Student: The target is a DUF3006 domain-containing protein from Clostridia: MPIIDRFEGDIAIWEGGSAPRTQLPMAAREGDVLALDEDGQYYIDLEATQARRQEMASRLHSLFQRTAKN

The starting nanobody is: QVKLEESGGGLVQAGGSLRLSCAASGRISSIFFVGWFRQTPGKERELVAAIYWEDGTTHYADSVKGRFTISRDNAKSTVYLQMNSLKPEDTAVYYCAALSLVTGRLYWGPGTQVTVSS

Co-folded model of the target and the binder:
Amino acid sequence: MPIIDRFEGDIAIWEGGSAPRTQLPMAAREGDVLALDEDGQYYIDLEATQARRQEMASRLHSLFQRTAKN
Amino acid sequence: QVKLEESGGGLVQAGGSLRLSCAASGRISSIFFVGWFRQTPGKERELVAAIYWEDGTTHYADSVKGRFTISRDNAKSTVYLQMNSLKPEDTAVYYCAALSLVTGRLYWGPGTQVTVSS
């Protein structure tokens, strides 16, 4: 799952890949999940991005319910 | 990488107050939340307070509600834990930790000792 890790100059970088910022939506930010459309162009997968944010929020609530071990 | 460093720990009498600071640096734009955890010998780390990085929403463990306040100074990327009405059972090493939205991992500071004497 290509999650934008960082930008180095005009290059977006994620685990296992990179792309020029010009090939990404203008709104792309660190932590956004990228996907490819039928034409091979990157877009922000809003559903996957929101699902990841919800997973992290659920983890916070779990940490309050019990002592974290991992 | 997010990096964290705590300060402000020390010895305080029961009923007293103490303010902890957690300075964040590095890739702070990747932070989803910052939390304060505490640990006593032989026990696992307990999350006591958390603040969402983007909107500042706060959450607290029941054991500290009404006594502890987590806050953030946006200009300095510093998170605070104001601890009031301290009790001997609050004695612990306090750690700040940040959850990265990118890696899904918690990044920990080295910890600061808080000792509350009766």

Every structure and binding verdict here comes from computation, not experiment.

Numbering each chain sequentially, would ordering the nanobody with phenylalanine 32 to glutamate, phenylalanine 33 to tryptophan and glycine 104 to aspartate give me a better binder?

Tutor: No, a far worse one is predicted. Originally, Phe32 rests on the target's helical Arg53, Met56 and Ala57, Phe33 on its Leu60, and the Gly104 backbone hydrogen-bonds to its Arg59. The variant cannot be placed reliably, and no single mutation can be blamed.

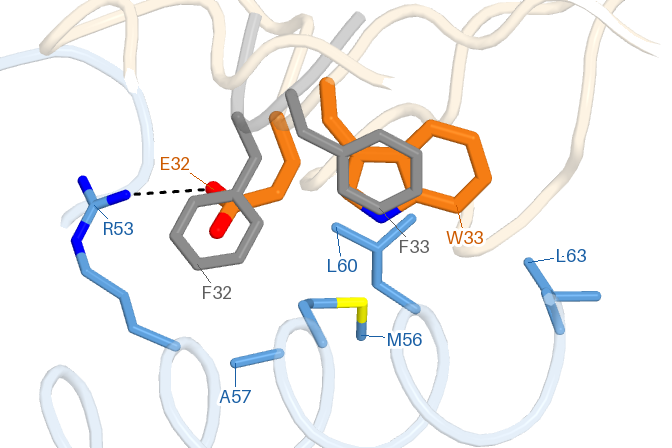
Phenylalanine 32 to glutamate and phenylalanine 33 to tryptophan, old side chains gray and new orange, with target Arg53, Met56 and Leu60 in blue. These views use one predicted model apiece and draw its polar contacts as dashes; a bond that most other predictions lack is treated as absent in the text.

Student: Would phenylalanine 32 to asparagine alone make the binder better?

Tutor: Probably not; it looks far worse, with no dependable binding pose. A small polar amide likely cannot replace the ring's hydrophobic packing on target Met56 and Ala57.

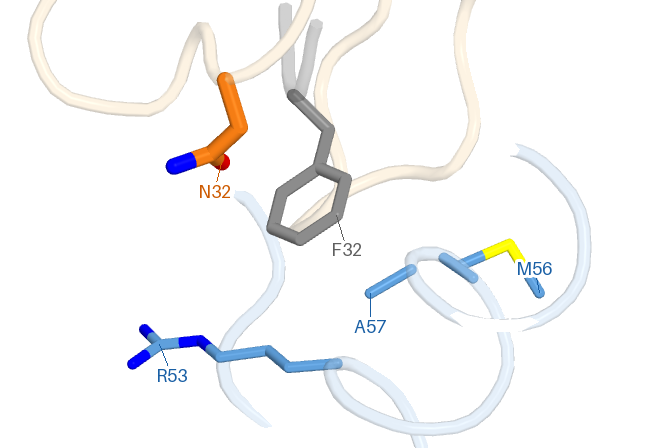
Phenylalanine 32 to asparagine, with target Arg53, Met56 and Ala57.

Student: With tyrosine 52 to phenylalanine, threonine 103 to isoleucine and glycine 104 to proline, is the binder stronger or weaker than the running best?

Tutor: Far weaker, by prediction, and its placement is uncertain. Tyr52 originally lies against target Leu60, while Thr103 grazes target Arg52. Proline may distort the backbone that bonds to target Arg59, but this step doesn't isolate it.

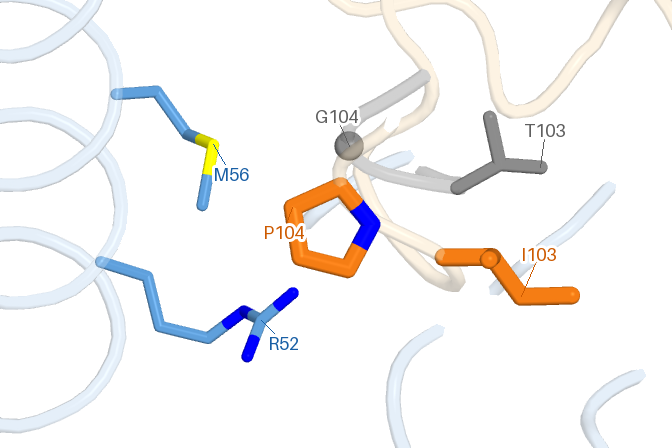
Glycine 104 to proline and threonine 103 to isoleucine, with target Arg52 and Met56.

Student: What is the expected affinity change for arginine 27 to leucine, leucine 99 to methionine and glycine 104 to serine?

Tutor: None to speak of, so the start remains the running best. In the CDR1 loop, Leu27 loses a salt bridge to target Asp5 but also removes a positive charge beside target Arg6. In CDR3, Met99 still meets target Met56, while Ser104 keeps the backbone bond, touches Met56 and hydrogen-bonds to target Arg52. Gains and losses may cancel.

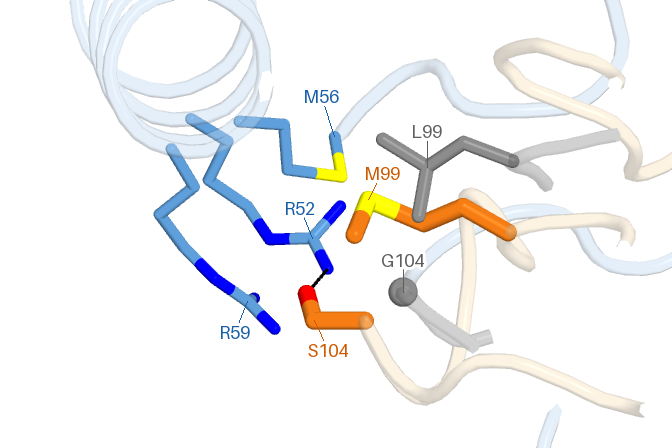
Glycine 104 to serine and leucine 99 to methionine, with target Arg52, Met56 and Arg59.

Student: Are phenylalanine 32 to tryptophan, leucine 99 to isoleucine and leucine 101 to valine harmful or helpful to the complex?

Tutor: Together, very harmful in the prediction. Leu101 normally nestles against target Gly31 and Arg53, its backbone bonded to target Arg52. Three packing residues change shape at once, and without a trustworthy pose the cause stays open.

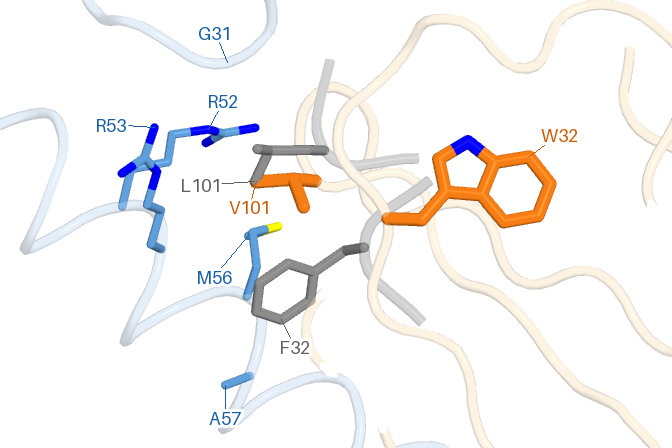
Leucine 101 to valine and phenylalanine 32 to tryptophan, with target Gly31, Arg52, Arg53 and Met56.

Student: Would ordering just leucine 99 to isoleucine give me a better binder?

Tutor: No, a worse one is expected. Both side chains touch target Met56, and the binder's framework Glu46 even gains contact with target Thr67, so the contacts don't explain it. Branching nearer the backbone may fit less comfortably.

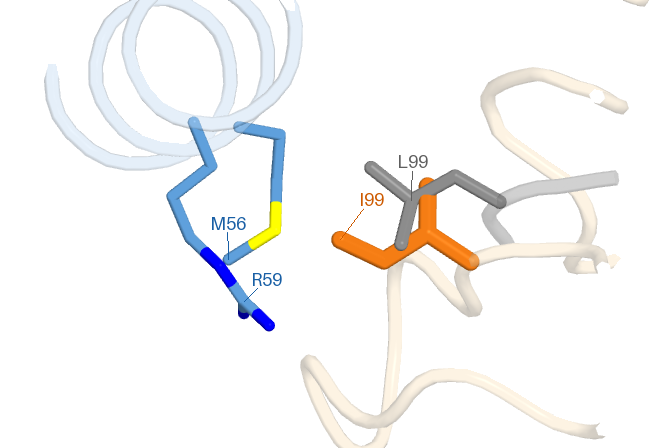
Leucine 99 to isoleucine, with target Met56 and Arg59.

Student: Would arginine 27 to lysine, serine 29 to aspartate and leucine 106 to phenylalanine improve the binder?

Tutor: Probably not; predicted binding looks unchanged. Lys27 preserves the salt bridge to target Asp5, and Phe106 reaches target Leu63. However, Asp29 replaces a hydrogen bond to target Glu30 with a negative charge beside it, and binder Leu101 leaves target Gly31. These effects may offset each other, and none of the mutations is kept.

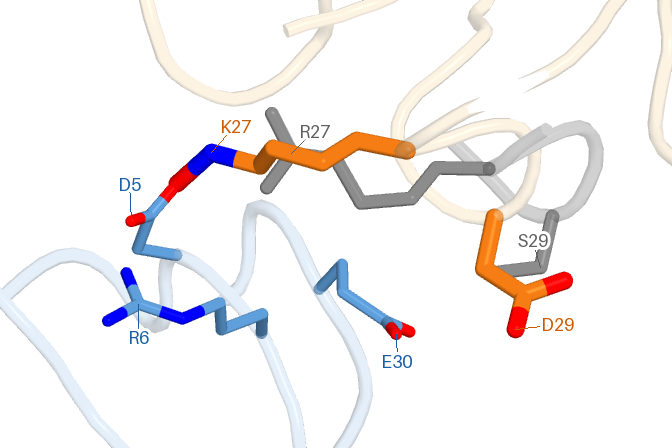
Arginine 27 to lysine and serine 29 to aspartate, with target Asp5, Arg6 and Glu30.

Student: Which describes serine 30 to threonine: stronger than the running best, or weaker?

Tutor: Stronger, as modelled, and it becomes the running best. This CDR1 serine only brushes target Glu30, and threonine brushes target Asp5 too. New packing appears elsewhere: binder Ser29, Glu46 and Leu101 against target Glu30, Thr67 and Arg52, respectively. The added methyl group may help by settling the loop.

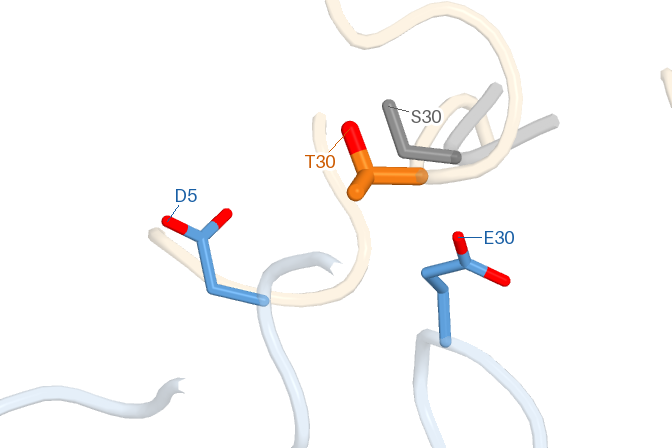
Serine 30 to threonine, with target Asp5 and Glu30.

Student: What affinity change is expected from adding isoleucine 28 to threonine?

Tutor: Essentially none, so it isn't adopted. Neither side chain holds a lasting contact with the target, which probably explains the indifference.

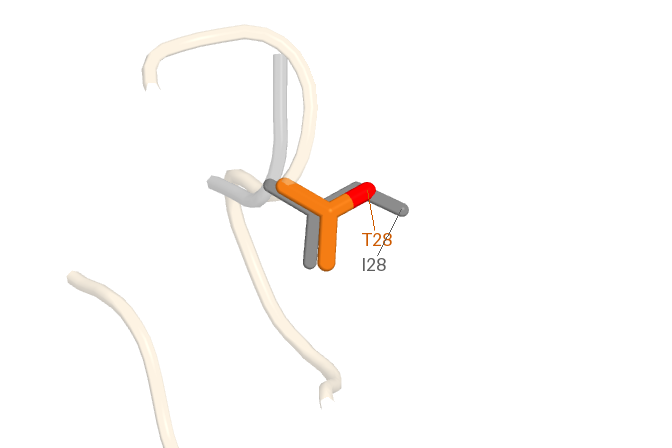
Isoleucine 28 to threonine, with no target residue near enough to draw.

Student: Is it harmful or helpful to combine threonine 30 to serine, phenylalanine 32 to lysine and leucine 99 to isoleucine?

Tutor: It is predicted to be very harmful, leaving no credible pose. It undoes the gain at position 30, repeats an unfavorable mutation at 99, and puts a positive charge where the ring met target Arg53. All three may contribute.

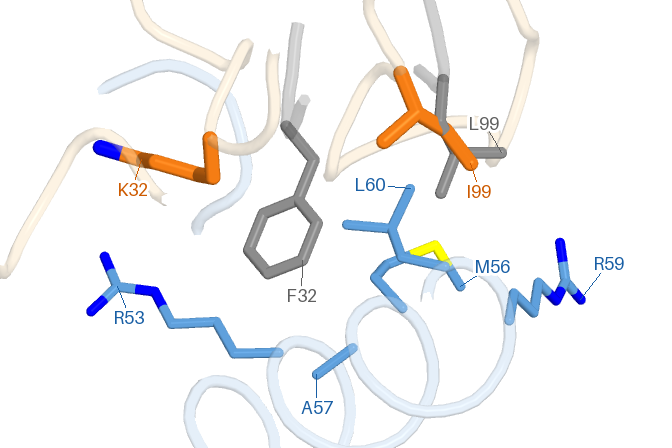
Phenylalanine 32 to lysine and leucine 99 to isoleucine, with target Arg53, Met56 and Ala57.

Student: Would ordering phenylalanine 32 to isoleucine give me a better binder than I have now?

Tutor: No, a predicted equivalent, so Phe32 stays. Isoleucine retains target Met56 and Ala57 but lets go of Arg53. Contacts shift nearby: binder Tyr52 gains a hydrogen bond to the Ala57 backbone, for example, while binder Phe37 loses target Leu63. Set beside asparagine, this suggests hydrophobic packing matters more here than aromaticity.

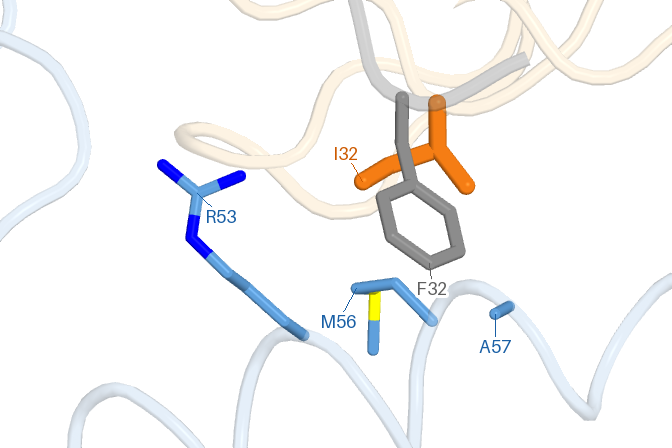
Phenylalanine 32 to isoleucine, with target Arg53, Met56 and Ala57.

Student: Would valine 102 to arginine make the binder better?

Tutor: Probably not; it looks far worse in the prediction. This CDR3 valine sits against target Ile3 and Asp5. Arginine keeps the backbone bond to target Arg52 and adds a salt bridge to Asp5, but loses Ile3. The charge pair apparently cannot make up for a compact hydrophobic fit.

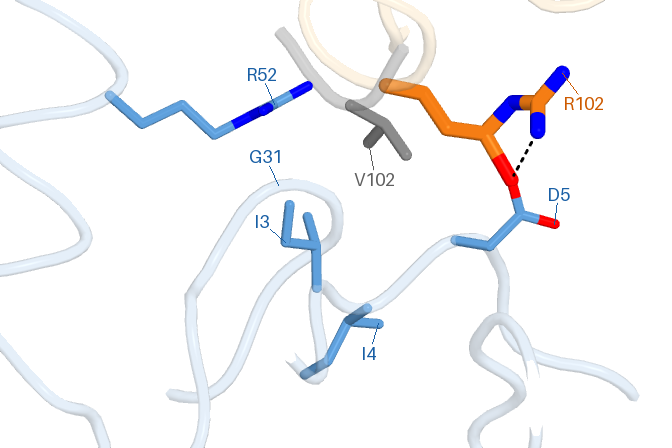
Valine 102 to arginine, with target Ile3, Asp5 and Arg52.

Student: Do serine 29 to histidine, alanine 50 to isoleucine and leucine 101 to glutamine give a stronger binder or a weaker one?

Tutor: A far weaker one is predicted, with no settled pose. Beforehand, Ser29 bonds to target Glu30, Ala50 in CDR2 tucks against target Leu60 and Phe64, and Leu101 contacts target Gly31, Arg52 and Arg53. Crowding at 50 and polarity at 101 are plausible causes, though neither is isolated.

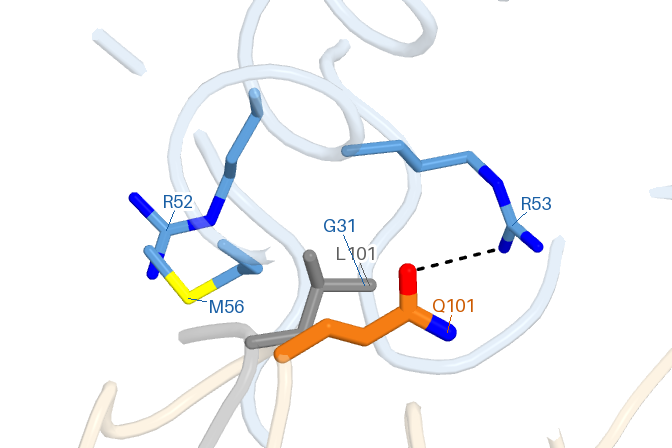
Leucine 101 to glutamine, with target Gly31, Arg52 and Arg53.

Student: How should affinity change with arginine 27 to histidine, valine 102 to tryptophan and leucine 106 to valine?

Tutor: A large decrease is expected. Arg27 has a salt bridge to target Asp5 to lose, whereas Leu106 only skims target Leu63. Tryptophan may be too bulky for valine's place by target Ile3, but the new complex is too uncertain to tell.

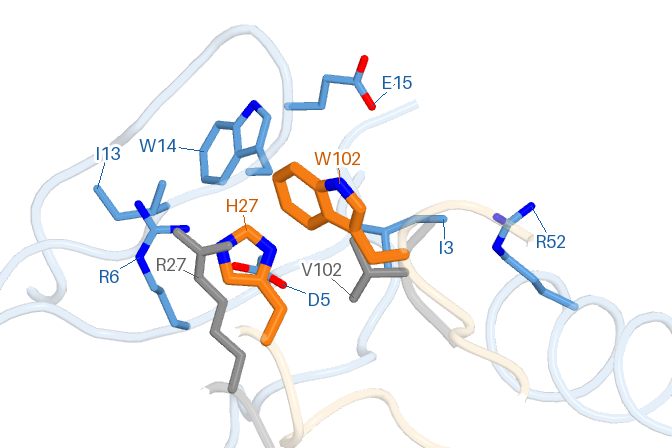
Valine 102 to tryptophan and arginine 27 to histidine, with target Ile3, Asp5, Arg6 and Arg52.

Student: Are isoleucine 28 to threonine, serine 29 to tyrosine and tyrosine 52 to isoleucine harmful or helpful?

Tutor: Helpful, by prediction, and all three join the running best. Tyr29 leans on target Asp5, where serine bonded to target Glu30, and Thr28 now grazes Asp5. Binder Thr30 gains hydrogen bonds with Asp5 involving each residue's backbone. Meanwhile, Arg27 loses its salt bridge, and binder positions 50 and 52 loosen from target Leu60. The rearranged CDR1 may outweigh those losses, but the credit belongs to the combination.

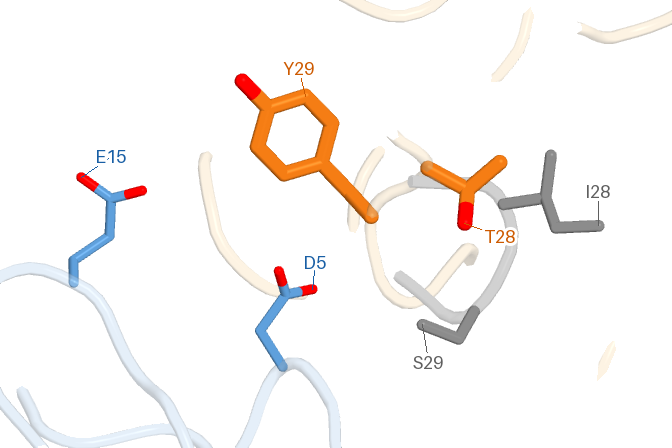
Serine 29 to tyrosine and isoleucine 28 to threonine, the old binder overlaid on the new pose, with target Asp5 and Glu15.

Student: Would ordering this design with threonine 30 to serine give me a better binder?

Tutor: No, a worse one is predicted. Thr30 both hydrogen-bonds to target Asp5 and presses against Asp5 and Glu30. Serine bonds to the backbone of target Ile4 and Asp5 but loses that packing, again suggesting that the methyl group matters.

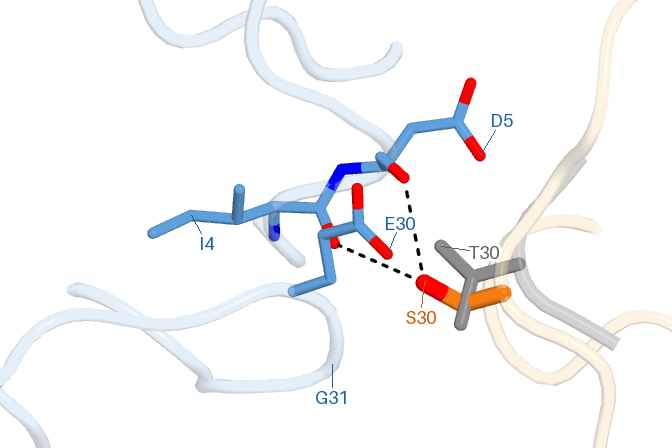
Threonine 30 to serine, with target Ile4, Asp5 and Glu30.

Student: Which design is best overall?

Tutor: The one combining isoleucine 28 to threonine, serine 29 to tyrosine, serine 30 to threonine and tyrosine 52 to isoleucine. It is predicted to bind far better than the start, with moderate confidence in its interface.

Its sequence is: QVKLEESGGGLVQAGGSLRLSCAASGRTYTIFFVGWFRQTPGKERELVAAIIWEDGTTHYADSVKGRFTISRDNAKSTVYLQMNSLKPEDTAVYYCAALSLVTGRLYWGPGTQVTVSS

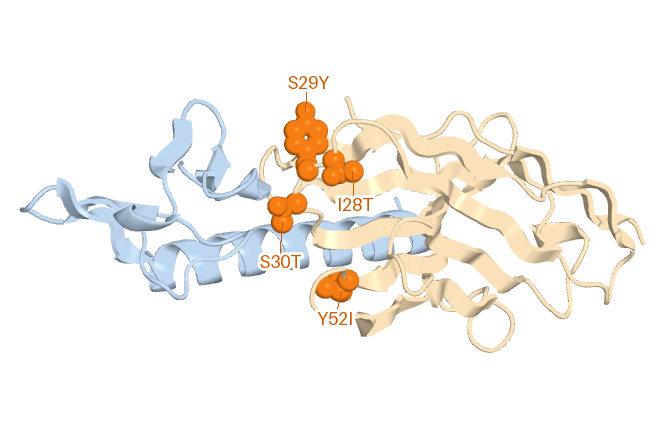
The final complex, target pale blue and binder pale orange, with side chains that differ from the start as orange spheres.

Student: So what does this target want from a binder?

Tutor: The predictions favor hydrophobic packing along its helical surface. That means phenylalanine or isoleucine at binder position 32 and leucine over isoleucine at 99, both against target Met56. Binder Phe33, Phe37, Leu47 and Ala50 cover target Leu60, Leu63 and Phe64, though none is tested alone.

Near target Ile3 and Asp5, they favor threonine at 30, offering hydrogen bonds and packing, and compact valine at 102. The backbones of binder Leu101, Val102 and Gly104 hold target Arg52 and Arg59.

They disfavor asparagine at 32 and arginine at 102, and every combination with a charge at 32 or a replacement for Leu101 fares badly. Avoid trading a close hydrophobic fit for a salt bridge.